Scientist: The target is a winged helix-turn-helix DNA-binding protein: MSTSTAEVTQEDRLSQSEYRERLRELPPSAKLVAKVLESDAPLSQGQLADESLLPDRTVRYALNRLEDAGLVGSRYSFKDARKQVYYLNRNA

The starting binder is a nanobody, numbered sequentially along its chain: QVQLQESGGGLVQAGGSLRLSCAASGSSISDMEVDWDRQAPGKQRELVATISISGRARYADSVKGRFTISRDNAKNTVYLQMNSLKPEDTAVYYCNAASGEWGGFVEEYWGQGTQVTVSS

Where does it sit?

Colleague: Mostly on a helical face of the target, running from basic R57 and R60 past Y61 and N64 to acidic E67 and D68, with P27, P28 and S29 nearby. All structures and binding effects here are computed, and only experiments could confirm them. Each mutant is compared with the template, the best binder so far.

Scientist: In CDR1, binder D35 forms salt bridges with target R57 and R60. In CDR3, E101 lies against target P27, P28 and S29, hydrogen bonding to S29. What should D35Q with E101V do?

Colleague: They're expected to diminish binding, and no reliable pose emerges. Removing two carboxylates probably costs polar anchors, though their effects can't be separated.

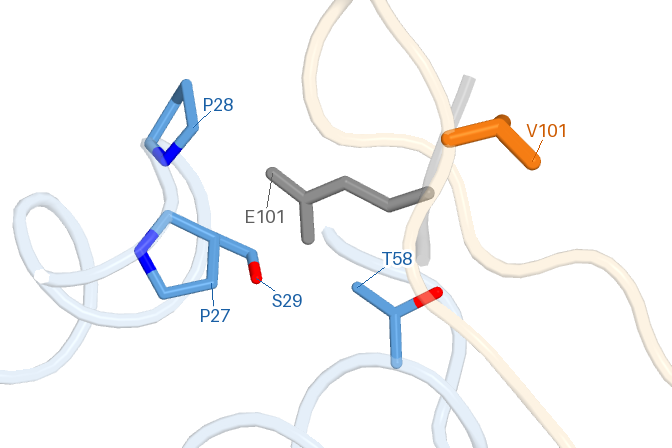
Binder edit E101V near target P27, P28, S29 and T58, with the old side chain gray, the new one orange and target residues blue. Each close-up shows one of several predicted models, with close polar atoms joined by dashes; only those that persist from model to model count as bonds in the text.

Scientist: CDR2's S52 hydrogen bonds to target D68, and CDR3's A98 touches target Y61. Is S52T with A98L worth pursuing?

Colleague: Yes, it's predicted to bind better and becomes the template. T52 rests against target N64, while L98 reaches both R57 and Y61, plausibly filling space alanine left empty. Target R57 also trades binder E33 and N96 for D37 and W110. Either edit could be responsible.

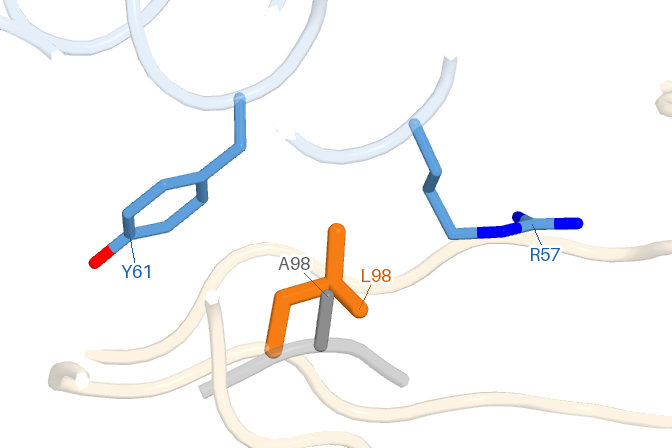
Binder edit A98L beside target R57 and Y61.

Scientist: S54 in CDR2 also hydrogen bonds to target D68. Is binding lost with S54N?

Colleague: No, predicted binding is about the same, so the template stays. Asparagine touches D68 without the hydrogen bond, suggesting that bond is dispensable.

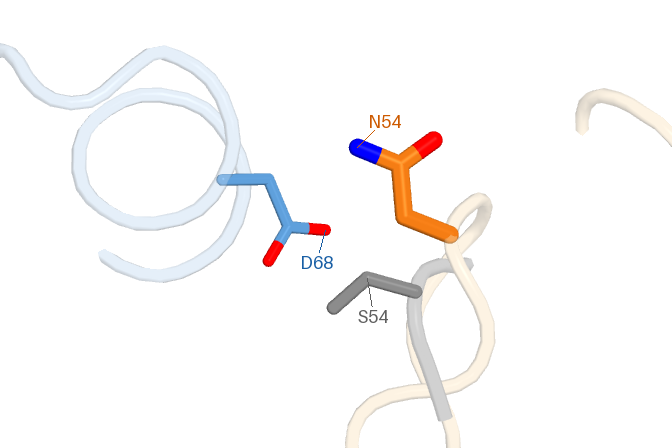
Binder edit S54N beside target D68.

Scientist: T52 rests against target N64. How's binding affected by T52I?

Colleague: Very negatively, in the prediction. Isoleucine touches target N64 and D68, but binder R56 loses its links to the N64 backbone and E67. A larger group without a hydroxyl probably disturbs this polar cluster.

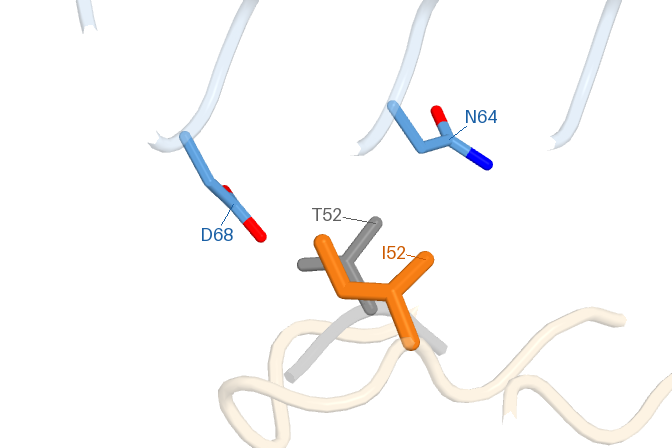
Binder edit T52I beside target N64 and D68.

Scientist: CDR2's R56 bonds to the target's N64 backbone and pairs with E67 and D68. CDR3's V106 sits on target T58 and Y61. Does R56M with V106P improve affinity?

Colleague: No, predicted affinity drops. Methionine meets D68 with no charge to offer, and proline only grazes T58. Both losses may matter.

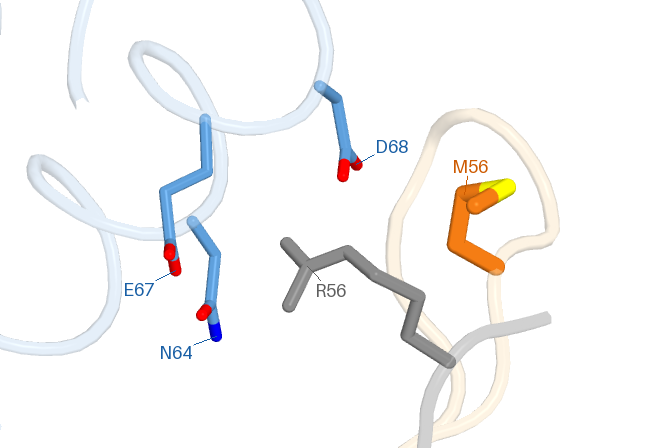
Binder edit R56M near target N64, E67 and D68.

Scientist: CDR1's E33 touches target Y61 and hydrogen bonds to N64. CDR2's R58 pairs with target E67 and bonds to Q84 and Y86. What's expected from E33Y with R58Y?

Colleague: Much weaker predicted binding, in a different pose. Y33 lands by target P42, Q47 and V85, and Y58 by Q47, D50 and E51. The rings may fit the original polar site poorly.

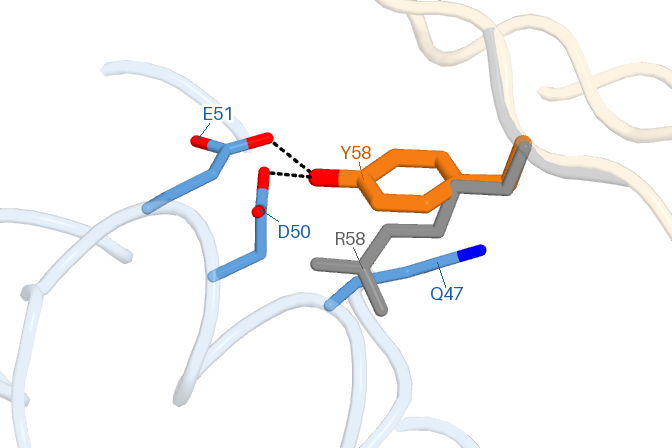
Binder edit R58Y near target Q47, D50 and E51, with the old binder laid onto the new pose.

Scientist: R56 holds the target's acidic pair, L98 covers target R57 and Y61, and CDR3's G100 brushes Y61. Is combining R56N, L98F and G100L worthwhile?

Colleague: No, it's predicted to bind far worse, with no dependable pose. Lost charge and added bulk are both plausible causes.

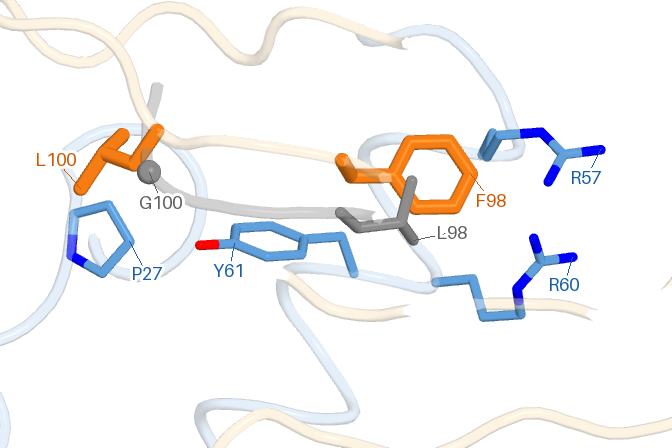
Binder edits L98F and G100L near target P27, R57, R60 and Y61.

Scientist: Back to R58, which reaches target E67, Q84 and Y86. Does R58K cost binding?

Colleague: No, the prediction shows a gain, making this the template. Lysine keeps the E67 salt bridge and swaps the other bonds for one to target N64. Its smaller charged tip may suit the helix better, even though binder D35 loses target R60.

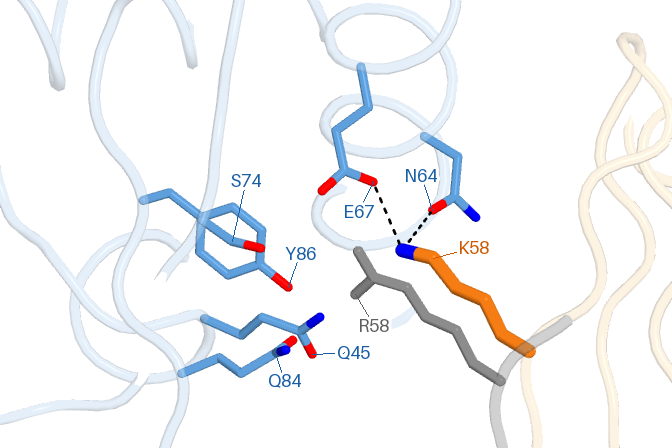
Binder edit R58K among target Q45, N64, E67, S74, Q84 and Y86.

Scientist: CDR2's I53 touches target R65, CDR3's S99 skims target Y61, and V106 sits on T58 and Y61. How do I53T, S99L and V106M affect binding?

Colleague: Negatively, as modelled. T53 and M106 keep their predecessors' partners, while L99 finds no lasting one. Binder F105 slips off target P55, perhaps reflecting a disturbed CDR3, but the contacts explain little.

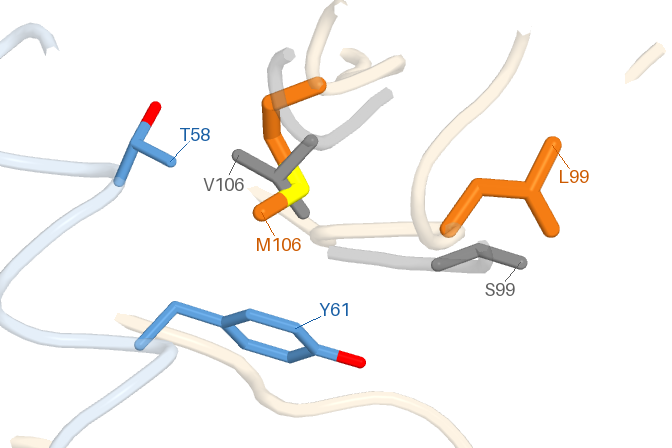
Binder edits V106M and S99L near target T58 and Y61.

Scientist: D35 pairs with target R57, E101 meets target P27 and S29, and V106 covers T58 and Y61. Do D35W, E101T and V106L raise affinity?

Colleague: No, computed affinity falls sharply, and no pose is trustworthy. The same two carboxylates are gone again, possibly with crowding from tryptophan.

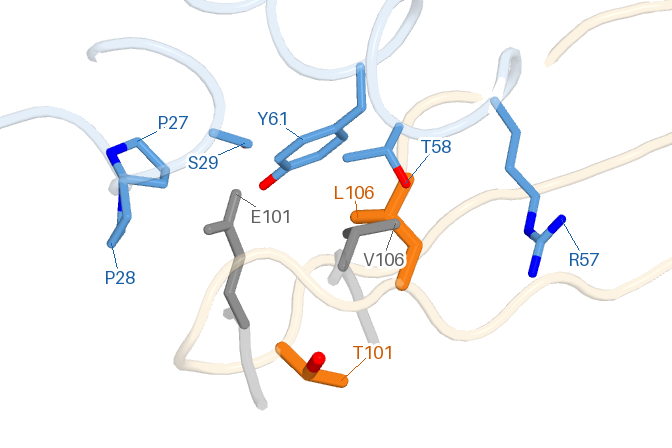
Binder edits V106L and E101T near target P27, P28, S29, R57, T58 and Y61.

Scientist: D35 and R56 hold their salt bridges to the target, while CDR3's G104 hardly reaches target L54. What should D35Y, R56N and G104L do?

Colleague: They're expected to diminish binding greatly. Y35 leans on target R60, N56 hydrogen bonds to D68, and L104 nestles against P28 and L54. Losing charge pairs at both ends of the helix probably outweighs any new packing.

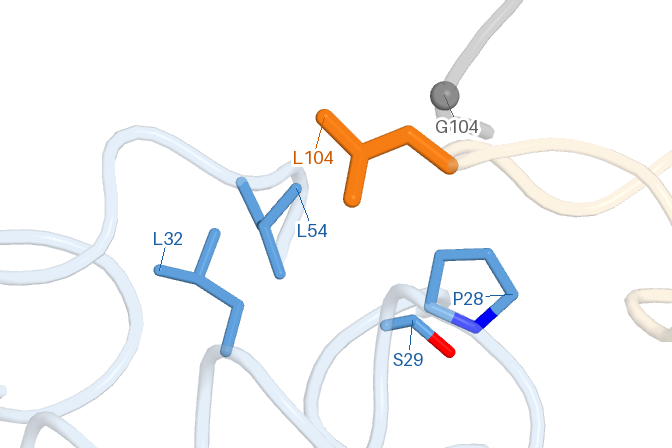
Binder edit G104L near target P28, S29, L32 and L54.

Scientist: In this template, T52 touches target N64, and both T52 and S54 hydrogen bond to target D68. Is T52A with S54Y worth pursuing?

Colleague: No, it's predicted to bind much worse. Alanine scarcely reaches D68, and tyrosine merely lies against it. Stripping both hydrogen bonds from that carboxylate may be the cost.

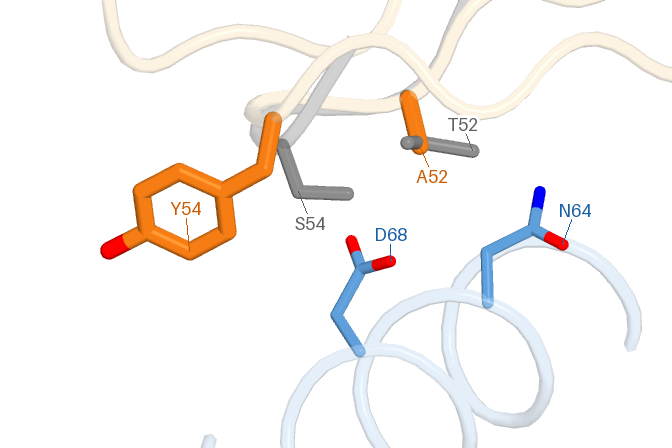
Binder edits T52A and S54Y near target N64 and D68.

Scientist: E33 touches target Y61 and bonds to N64, and S54 bonds to D68. Is binding lost with E33I and S54H?

Colleague: Yes, predicted binding declines steeply. Histidine keeps the D68 bond, but isoleucine touches Y61 and N64 without bonding. The pose shifts, and binder D35 and D37 both lose target R57, which probably hurts.

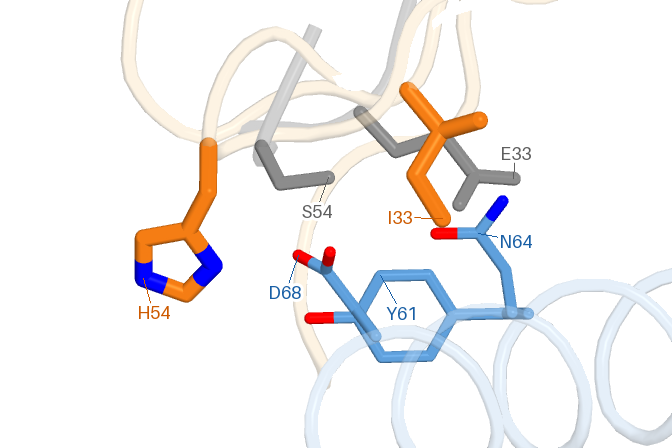
Binder edits E33I and S54H near target Y61, N64 and D68.

Scientist: T52 and R56 engage the target around N64 and D68, and L98 spans R57 and Y61. How's binding affected by T52V, R56F and L98F?

Colleague: For the worse, the prediction says. Valine touches N64 but cannot bond to D68, F56 has no stable partner, and F98 keeps only R57. These hydrophobic groups seem poor substitutes for a hydroxyl and a charge.

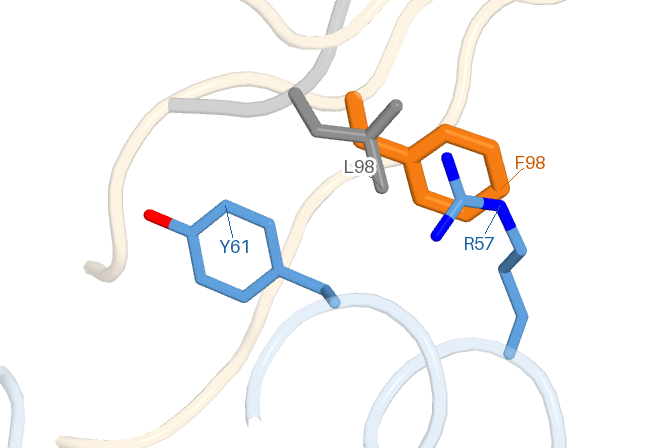
Binder edit L98F beside target R57 and Y61.

Scientist: S54 bonds to target D68, K58 to N64 and E67, and V106 rests on T58 and Y61. Do S54R, K58I and V106W improve affinity?

Colleague: No, modelled affinity drops. R54 touches D68 without a salt bridge, and I58 hardly meets N64. Tryptophan keeps valine's partners, but binder F105 loses target P55 and E108 its R57 salt bridge. Lost charge pairing may be responsible.

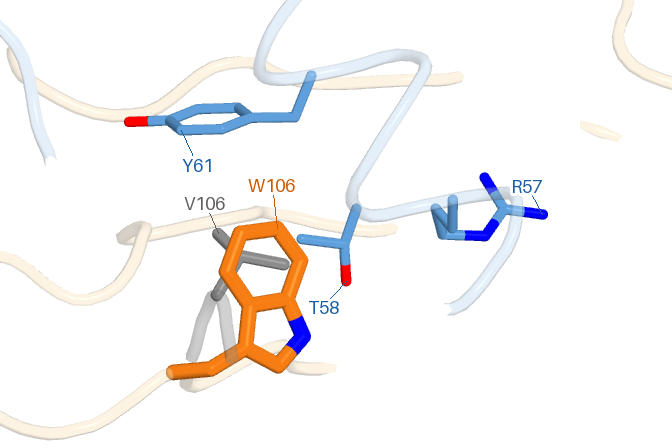
Binder edit V106W near target R57, T58 and Y61.

Scientist: E33 meets target Y61 and N64, and E101 meets P27 and S29. What's the expected effect of E33T with E101L?

Colleague: Far weaker predicted binding, with no convincing pose. Both replacements may lack the polar reach of glutamate.

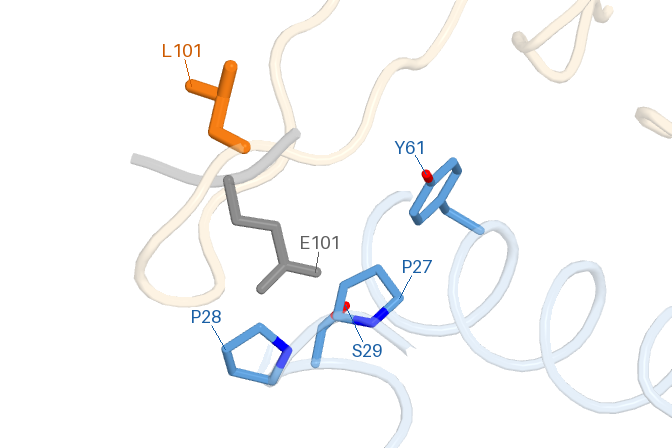
Binder edit E101L near target P27, P28, S29 and Y61.

Scientist: E33 bonds to target N64, S54 bonds to D68, and G104 just skirts L54. Is combining E33Q, S54G and G104L worthwhile?

Colleague: Yes, it's predicted to bind better and becomes the template. Glutamine keeps the N64 bond, glycine bonds to D68 through its backbone, and leucine covers target P28 and L54. Binder E101 leaves target S29 for Y61. Adding hydrophobic contact while preserving the salt bridges may explain the gain, though no edit is isolated.

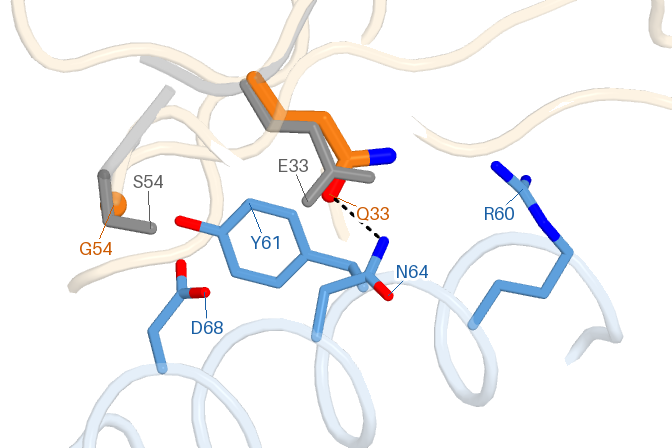
Binder edits E33Q and S54G near target R60, Y61, N64 and D68.

Scientist: Which design is best overall?

Colleague: That last one, carrying E33Q, S52T, S54G, R58K, A98L and G104L. It has a confidently modelled interface and is predicted to bind far better than the start: QVQLQESGGGLVQAGGSLRLSCAASGSSISDMQVDWDRQAPGKQRELVATITIGGRAKYADSVKGRFTISRDNAKNTVYLQMNSLKPEDTAVYYCNALSGEWGLFVEEYWGQGTQVTVSS

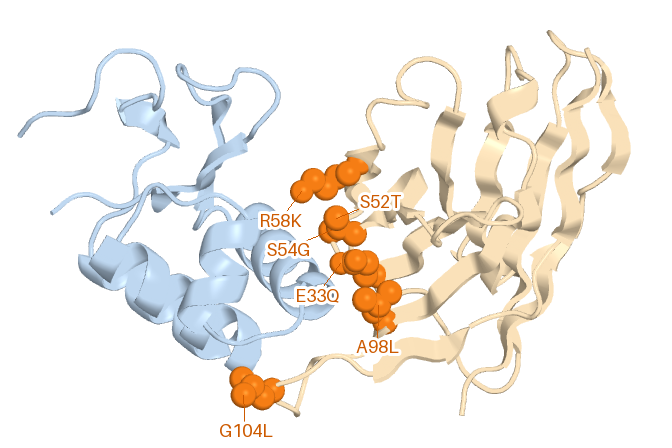
The final complex, with the target pale blue, the binder pale orange and side chains that differ from the start as orange spheres.

Scientist: So what does this target want?

Colleague: The predictions favor matched charges at both ends of the helix: binder D35, D37 and E108 around target R57, and binder R56 and K58 at the acidic E67 and D68 end. Between them, they favor a long polar side chain at binder 33 to reach target N64, a small hydroxyl-bearing one at 52, and a compact residue at 54. Moderate hydrophobic groups suit the rest, with binder L98 and V106 on target Y61, and L104 and F105 around target L54.

They also favor keeping binder E101, which ends up bonding to target Y61 and R65; every mutant replacing it lacks a reliable pose. They disfavor neutralizing binder 35 or 56, putting isoleucine at 52, and introducing aromatic rings along the helix. Only the isoleucine is tested alone, so the other warnings are less certain.